Editing a nanobody against a bacterial endonuclease

Target sequence: MSRRRKAPTGHVYLIHFQTRYRHAGHYLGFATDLEQRLDQHRAGRGARLLEVVGGAGIGWKVVRVWAGDRAFERTLKRRKKAPKRLCPICRGDTAYDDVDERGLRPPGMDGCGA

Starting nanobody: QVQLVESGGGSVQAGGSLRLSCAASGYSLKDYIVAWFRQAPGKGDERVAVILVSDGNTNYADSVKGRFTISQDNAKNTVYLQMNSLKPEDTALYYCASIDLLGPYYAGWNWGQGTQVTVSS

Modelled complex:
Amino acid sequence: MSRRRKAPTGHVYLIHFQTRYRHAGHYLGFATDLEQRLDQHRAGRGARLLEVVGGAGIGWKVVRVWAGDRAFERTLKRRKKAPKRLCPICRGDTAYDDVDERGLRPPGMDGCGA
Amino acid sequence: QVQLVESGGGSVQAGGSLRLSCAASGYSLKDYIVAWFRQAPGKGDERVAVILVSDGNTNYADSVKGRFTISQDNAKNTVYLQMNSLKPEDTALYYCASIDLLGPYYAGWNWGQGTQVTVSS
Repeated sequence: MSRRRKAPTGHVYLIHFQTRYRHAGHYLGFATDLEQRLDQHRAGRGARLLEVVGGAGIGWKVVRVWAGDRAFERTLKRRKKAPKRLCPICRGDTAYDDVDERGLRPPGMDGCGA
Repeated sequence: QVQLVESGGGSVQAGGSLRLSCAASGYSLKDYIVAWFRQAPGKGDERVAVILVSDGNTNYADSVKGRFTISQDNAKNTVYLQMNSLKPEDTALYYCASIDLLGPYYAGWNWGQGTQVTVSS
């Protein structure tokens, strides 16, 4: 069903670091264009934390994506231990090597409709 | 199946108050974020309030800060929007939406049908 509501402005995404960098095991971010933002991260641009994580030879994967906006991202960031509590690897639902980032793409349907 | 149902809309004079309810059925809001949106005639959608149900963290649009309060009652699987000091510009179709924080790898929003709020001068 098509509502007259505006689609969310982008995506909130959670990245899990294969090993910790100092105290950080995750990165929670927002992007209006997720693919472009992830390309920036892979090139070592766009976020200082991911630049230094990559420079340390630490791999990382996107483990969750939500349709959302910056207010949604800020709500998640205020929650203590939110990345660990939301991460399927830290929850024991999957292993790092088993994460298939292709399954994190938005579906081609309006997921809520019949 | 999964459903969100809003209630509590109506007509009120400027300066008045209303409380909207957003009740979920077919699933628990425990690990969800719930947001209230509004759509005025001829205007785009505005997200007015957000709550992370598990711990009560909230966020508000600047246009409603200090006047609206989002809250939850987990026993009733319901989220509320208390709207005080209402102004004519608050007139809109108000609707809630929820998103699963722990579901599949990609999550989208489940949308309610909406409840009309009309504020007269």

The target is a bacterial endonuclease, or possibly one domain of it. The site centers on a strand running from Val63 to Gly68 and a nearby helix carrying Phe72 and Leu76. Around them lie Arg79, Arg85 and Arg91, and a stretch from Gly103 to Pro107. The nanobody lays CDR3 along the strand, points CDR2 toward Arg79, and meets the target's N-terminal tail with its framework.

Every structure and outcome here is computed by scoring modelled complexes, and none is measured. Numbering is sequential along each chain, with no antibody scheme. Edits are always to the nanobody, and each mutant is made from and compared with the incumbent, the best design so far.

Q: What does Leu52→Asp do in CDR2?

A: The modelled interaction gets stronger, and this mutant becomes the incumbent. Leucine only rests against the target's Arg79, whereas aspartate forms a salt bridge with it, a plausible source of the gain. The nanobody's Asp55 gives up its own bridge to that arginine. In CDR3, Leu101 leaves the target's Trp66, and the backbones of Asp100 and Leu101 gain hydrogen bonds to the target's Arg64.

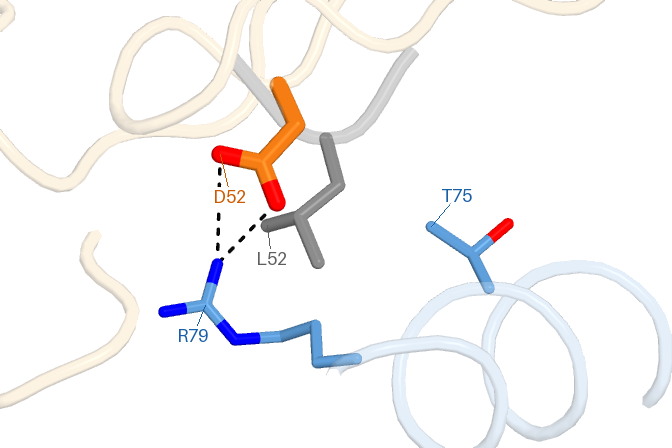
Leu52→Asp beside Thr75 and Arg79, with the old side chain gray, the new one orange and target residues blue. These views use one predicted model apiece and draw its polar contacts as dashes; the discussion ignores those that don't recur across predictions.

Q: How does Leu102→Gln fare in CDR3?

A: It scores below the incumbent and is dropped. Leucine lies against the target's Leu86 and Arg91. Glutamine hydrogen-bonds to Arg91 and to the backbone of the target's Arg85, but loses Leu86. Exposed hydrogen bonds compete with water, so they may not repay the lost hydrophobic contact.

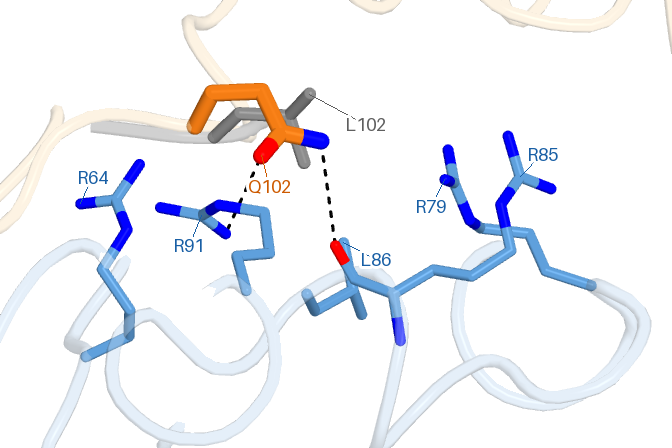
Leu102→Gln with the target's Arg85, Leu86 and Arg91.

Q: What about Tyr106→Asp, further along CDR3?

A: Predicted affinity is far lower, and the complex can no longer be modelled reliably. The tyrosine spreads across the target's His11, Val65, Leu104, Pro106 and Pro107. A short, charged side chain seems a poor substitute for a ring on this largely nonpolar patch.

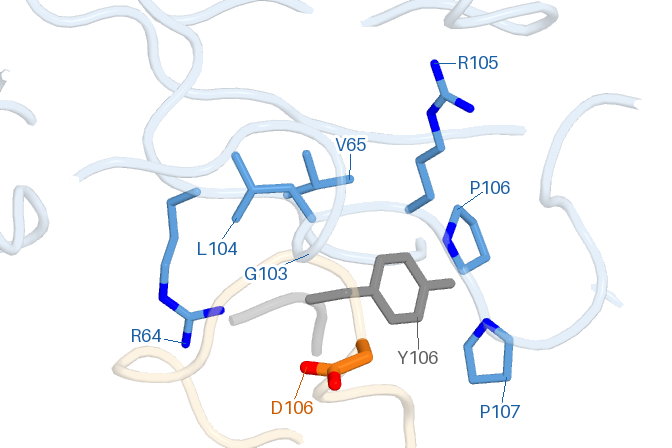
Tyr106→Asp laid onto the incumbent's pose, near the target's Val65, Leu104, Pro106 and Pro107.

Q: What happens with the CDR3 pair Tyr106→Leu/Ala107→Arg?

A: The mutant scores far below the incumbent, with no trustworthy binding geometry. Leucine keeps position 106 hydrophobic but offers less surface. Ala107 normally touches the target's Trp66 and pairs backbone to backbone with its Val65 and Ala67, an arrangement arginine might crowd. Either edit could be responsible.

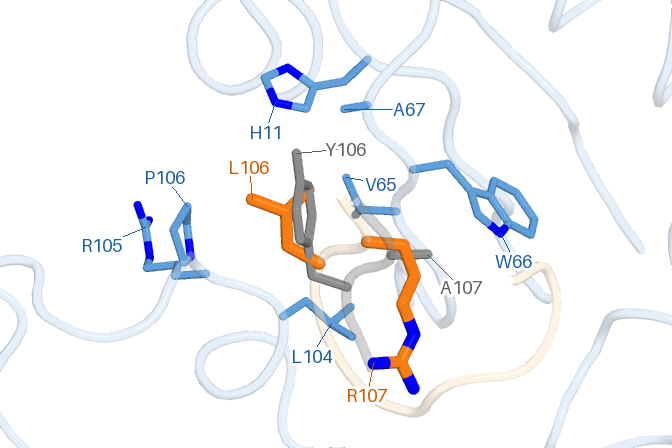
Tyr106→Leu/Ala107→Arg with the target's His11, Val65, Trp66 and Ala67.

Q: How does Ser54→Asp/Asn57→Asp play out in CDR2?

A: Predicted affinity is essentially unchanged, so the incumbent stays. Serine's hydrogen bond to the target's Arg79 gives way to salt bridges with Arg79 and Arg85, while position 57 makes no lasting contact before or after. The cost of crowding negative charges into one loop may cancel the new attraction.

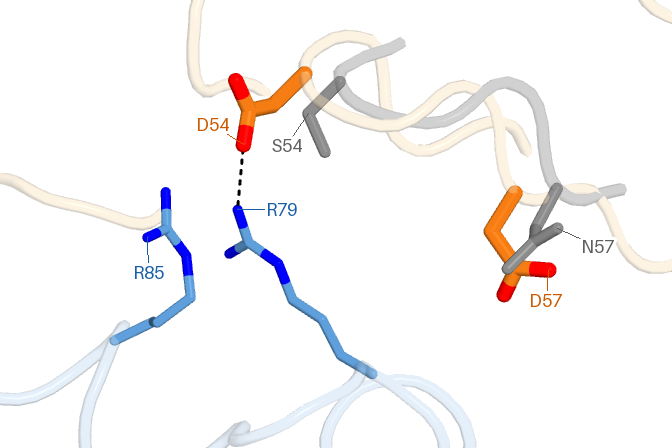
Ser54→Asp/Asn57→Asp with the target's Arg79 and Arg85.

Q: What comes of Tyr106→Ile/Ala107→Tyr?

A: The pair is predicted to impair binding severely, and the nanobody's placement becomes uncertain. The ring leaves the patch around the target's Val65 and Pro106, and another appears where alanine sat close against the strand. Lost coverage and added bulk are both plausible causes.

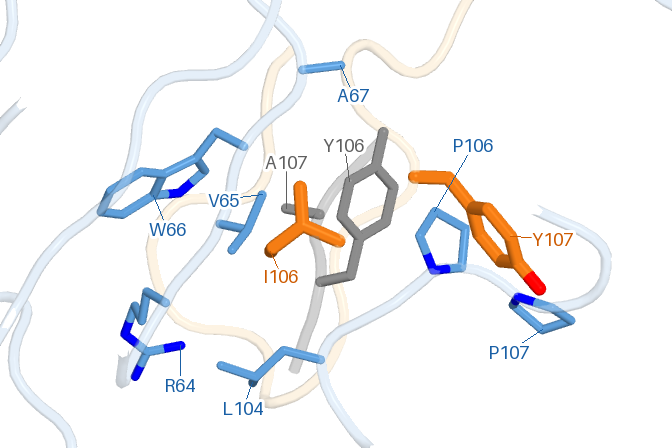
Tyr106→Ile/Ala107→Tyr with the target's Val65, Trp66, Ala67 and Pro106.

Q: Over in CDR1, what does Ile33→Val do?

A: It scores level with the incumbent and is not kept. Both side chains touch the target's Phe72, so isoleucine's extra carbon appears to add little.

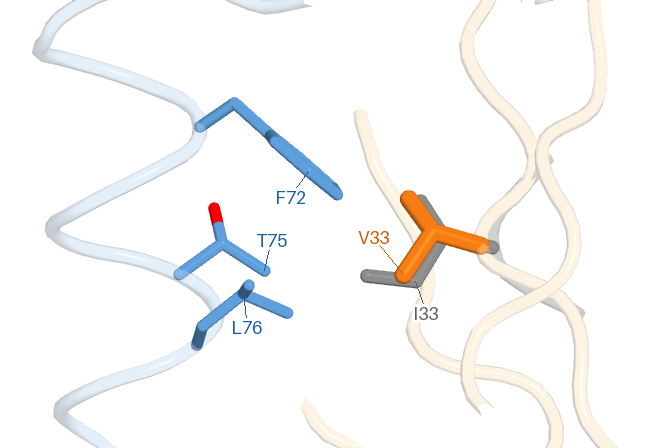
Ile33→Val with the target's Phe72, Thr75 and Leu76.

Q: How does CDR3 respond to Tyr105→Val/Trp109→Phe?

A: The modelled interaction gets much weaker. Position 105 trades a backbone hydrogen bond to the target's Arg64 for pairing with its Val65 and contact with its Leu104. Trp109 hydrogen-bonds to the backbone of the target's Ala67 and touches both Ala67 and Phe72. Phenylalanine, lacking the indole NH, keeps only the nonpolar contact with Ala67. The nanobody's Asp100 and Leu101 also lose their bonds to Arg64. New contacts elsewhere apparently fail to compensate, though the two edits cannot be separated.

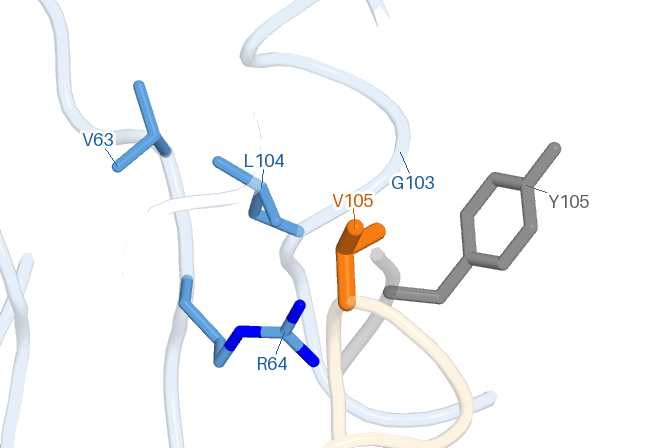
Tyr105→Val with the target's Val63, Arg64 and Leu104.

Q: What is the effect of Leu102→Glu/Gly103→Trp in CDR3?

A: Predicted affinity falls sharply, and no dependable complex emerges. Glutamate puts a charge where leucine met the target's Leu86. Tryptophan adds great bulk where glycine's backbone bonded to the target's Arg64. Either could unsettle the loop.

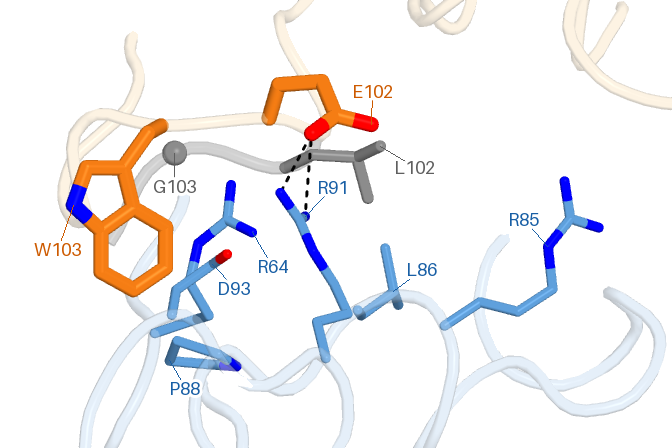
Leu102→Glu/Gly103→Trp with the target's Arg64, Leu86 and Arg91.

Q: And Pro104→Glu/Tyr106→Gly, in the same loop?

A: This mutant scores far below the incumbent and has no well-defined position on the target. Proline only grazes the target's Arg64 and Leu104, whereas glycine at 106 removes a broadly engaged side chain. That makes the missing ring the likelier culprit, although glutamate may contribute.

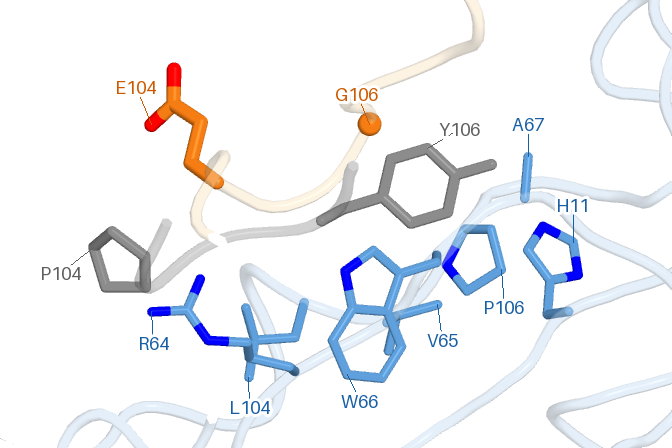
Pro104→Glu/Tyr106→Gly with the target's Arg64, Val65, Leu104 and Pro106.

Q: What does Ser54→Glu/Ala107→Trp do across CDR2 and CDR3?

A: The modelled interaction gets far weaker, leaving the binding mode unresolved. Glutamate replaces the serine that bonds to the target's Arg79, where a negative charge was tolerated earlier. Suspicion therefore leans toward tryptophan crowding the backbone pairing with the target's Val65 and Ala67, but neither edit is tested alone.

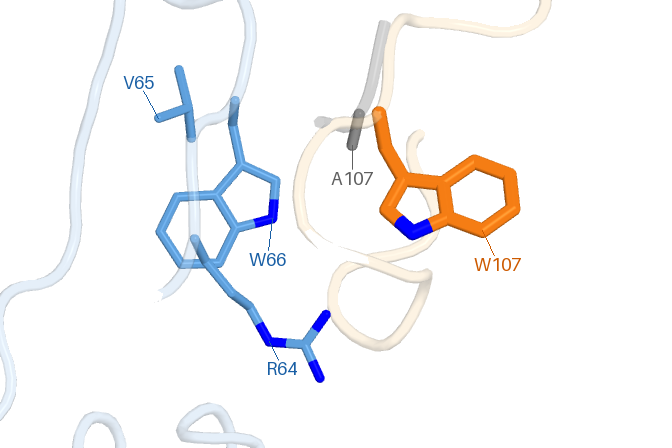
Ala107→Trp with the target's Arg64, Val65 and Trp66.

Q: How does Ile33→Val/Leu101→Tyr/Trp109→Gln fare?

A: Predicted affinity is much lower, and the modelled arrangement is unreliable. Valine at 33 was neutral alone, which points toward the CDR3 edits. Tyrosine needs more room than Leu101 beside the target's Arg64 and Arg79, and glutamine cannot cover the target's Ala67 and Phe72 as an indole does.

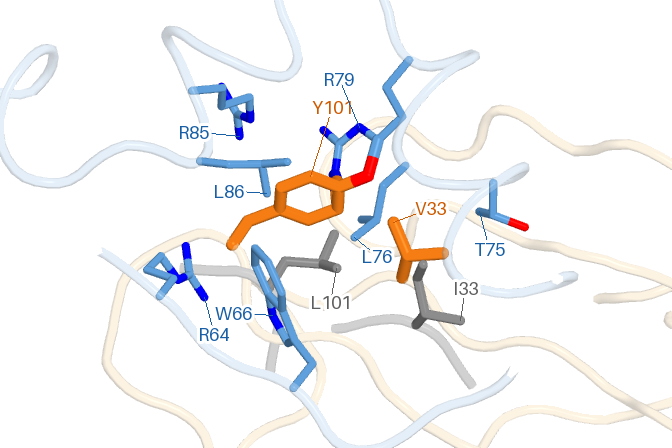
Ile33→Val/Leu101→Tyr with the target's Arg64, Trp66, Leu76 and Arg79.

Q: What comes of Ser54→Thr/Pro104→Ser?

A: The pair is predicted to improve binding and joins Asp52 in the new incumbent. Threonine keeps the hydrogen bond to the target's Arg79. Ser104 makes a backbone hydrogen bond to the target's Arg64, which proline only brushed. The nanobody's Asp55 regains its bridge to Arg79, and Leu101 again meets the target's Trp66, adding a backbone bond. Removing proline's ring may let CDR3 settle more closely, but the credit belongs to the pair.

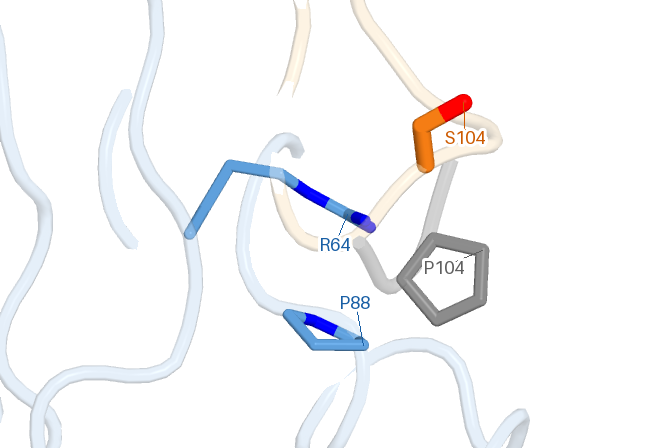
Pro104→Ser with the target's Arg64 and Pro88.

Q: What happens with Asp52→Glu/Leu101→Phe?

A: It scores well below the incumbent, a large loss. Glutamate still bridges to the target's Arg79, but the nanobody's Thr54 loses its bond there. Phenylalanine keeps leucine's contacts with the target's Leu76, Arg79 and Leu86 while losing Trp66, and the neighboring Leu102 no longer rests on the target's Leu86 and Arg91. The larger side chains may be displacing their neighbors.

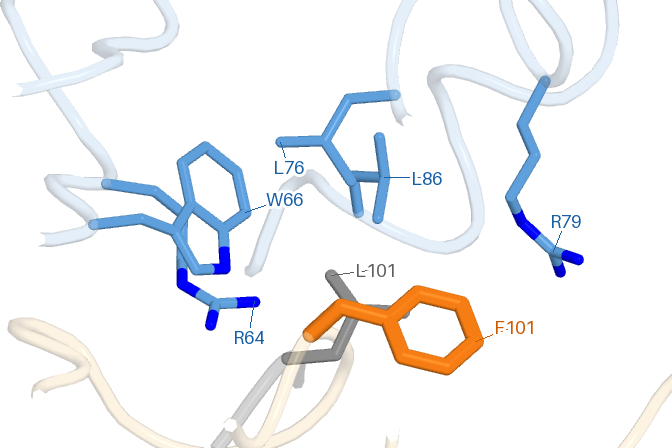
Leu101→Phe with the target's Arg64, Trp66, Leu76 and Leu86.

Q: What is the effect of Ile33→Leu/Asp100→Glu/Tyr106→Trp?

A: Predicted affinity is higher, and all three edits carry forward. Leu33 still touches the target's Phe72. Glu100 keeps the backbone bond to the target's Trp66 and adds one to its Arg64. Trp106 leaves the target's His11 but retains Val65, Leu104, Arg105 and Pro106, reaches Ala67 and Pro107, and pairs its backbone with the target's Gly103. The nanobody's Leu101 meanwhile moves from the target's Trp66 and Arg79 to Phe72. A broader ring plausibly suits the nonpolar patch, though its share of the gain is not isolated.

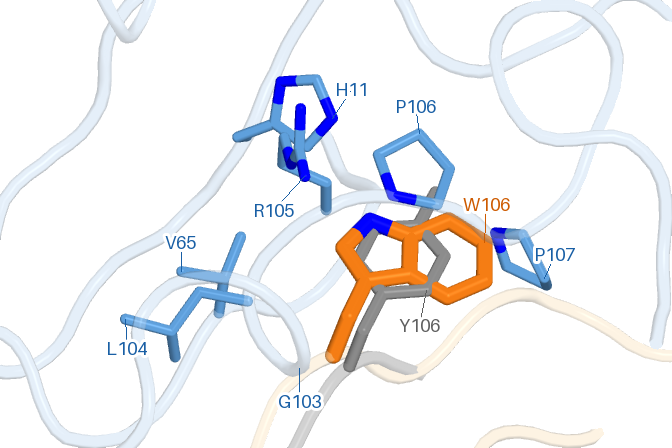
Tyr106→Trp with the target's Val65, Gly103, Leu104, Pro106 and Pro107.

Q: How does Leu101→Phe/Tyr105→Lys play out in CDR3?

A: These edits are predicted to impair binding badly. Phenylalanine swaps the target's Phe72 for its Leu76 and Leu86 and a backbone bond to Arg64. Lysine keeps the tyrosine's contacts with the target's Val65 and Leu104, but loses those with its Arg64, Asp100 and Gly103. The nanobody's Trp106 also loses its backbone pairing, and Thr54 shifts from the target's Arg79 to Arg85. Either edit may have pulled the loops out of place.

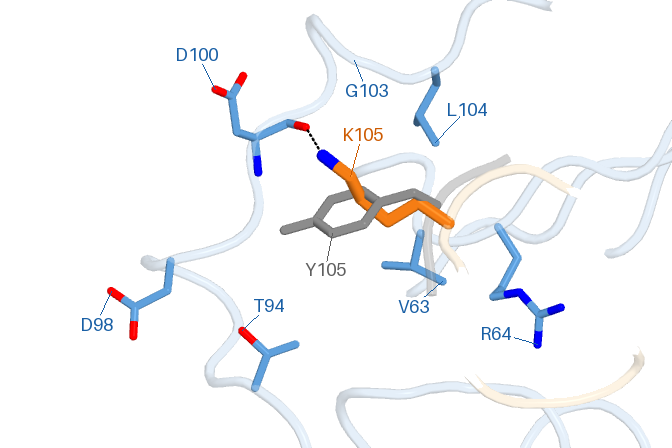
Tyr105→Lys with the target's Arg64, Asp100, Gly103 and Leu104.

Q: What does Gly103→Ala do in CDR3?

A: The modelled interaction gets much weaker. Glycine's backbone hydrogen-bonds to the target's Arg64 and Arg91, whereas alanine only skims Arg64. The nanobody's Glu100 and Tyr105 lose their bonds to Arg64 too, although Leu102 gains one. Such a large effect from one methyl group suggests the loop needs glycine's small size or its unusual backbone freedom.

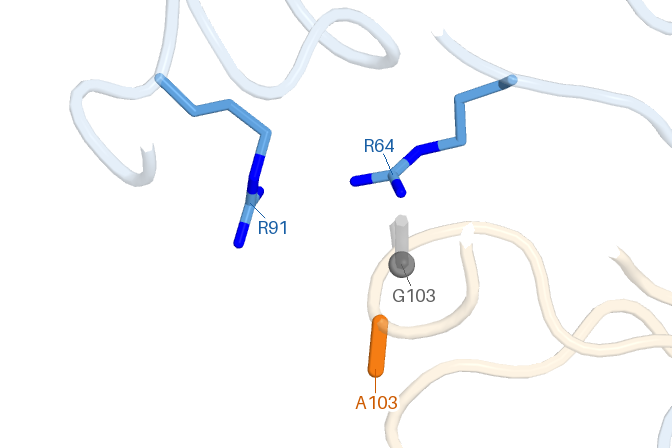
Gly103→Ala with the target's Arg64 and Arg91.

Q: What about Leu33→Gln/Gly103→Val/Trp109→Val?

A: The mutant scores far below the incumbent, and its docking is uncertain. Leu33 and Trp109 both touch the target's Phe72, and the edits make one polar and the other much smaller. Valine also fills position 103, where even alanine was costly. Any of these could contribute.

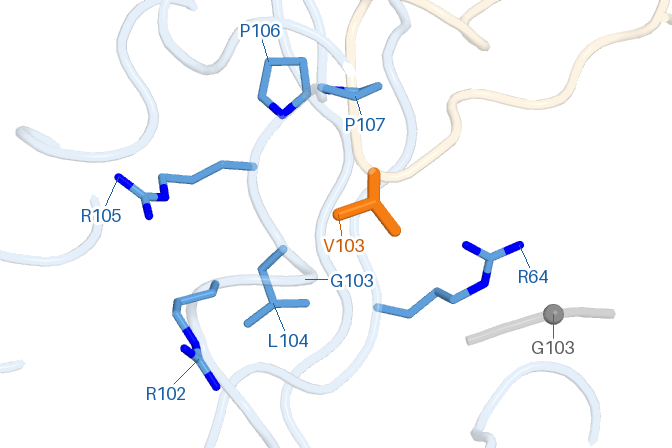
Gly103→Val laid onto the incumbent's pose, with the target's Arg64, Leu104 and Pro106.

Q: How does Asp52→Thr/Leu101→Phe/Gly103→Arg fare?

A: Predicted affinity is far lower, with no credible complex to inspect. Threonine cannot form a salt bridge with the target's Arg79, and phenylalanine enlarges the residue beside its Phe72. Arginine brings bulk and positive charge next to the target's Arg64 and Arg91. The individual costs are unknown.

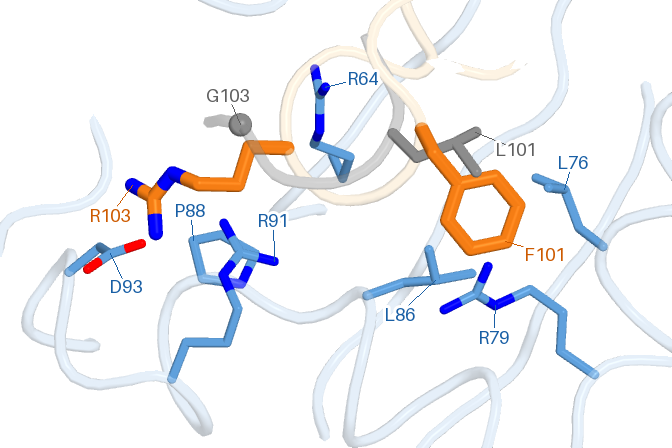
Leu101→Phe/Gly103→Arg laid onto the incumbent's pose, with the target's Arg64, Leu76, Leu86 and Arg91.

The best design overall carries Ile33→Leu/Leu52→Asp/Ser54→Thr/Asp100→Glu/Pro104→Ser/Tyr106→Trp. It scores far above the starting nanobody, and its interface is predicted with confidence.

Final nanobody: QVQLVESGGGSVQAGGSLRLSCAASGYSLKDYLVAWFRQAPGKGDERVAVIDVTDGNTNYADSVKGRFTISQDNAKNTVYLQMNSLKPEDTALYYCASIELLGSYWAGWNWGQGTQVTVSS

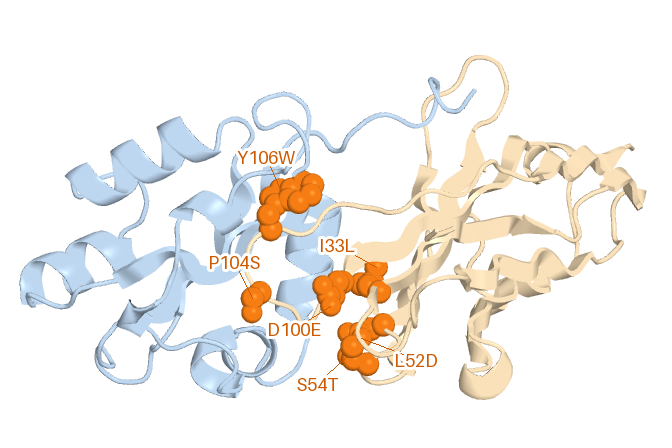
The final complex, with the target pale blue, the nanobody pale orange and side chains that differ from the start as orange spheres.

The predictions favor a CDR3 whose backbone lies close along the target's strand from Arg64 to Ala67. That means glycine at nanobody position 103 and probably a small residue at 107, with Glu100 and Ser104 fitting well. Position 106 needs a broad aromatic ring, tyrosine or tryptophan, over the target's Val65 and its Leu104 to Pro107 stretch. Tyr105 and Trp109 look worth keeping, though they were only replaced alongside other edits.

Near the target's Phe72 and Leu86, the predictions favor aliphatic side chains at nanobody positions 33, 101 and 102. Facing the target's Arg79, they favor aspartate at 52 and a small hydrogen-bonding residue at 54, with no evident benefit from further negative charge. They argue against any side chain at 103, loss of the ring at 106 and a polar replacement at 102. Less certainly, they also argue against bulk at 107 and an aromatic at 101.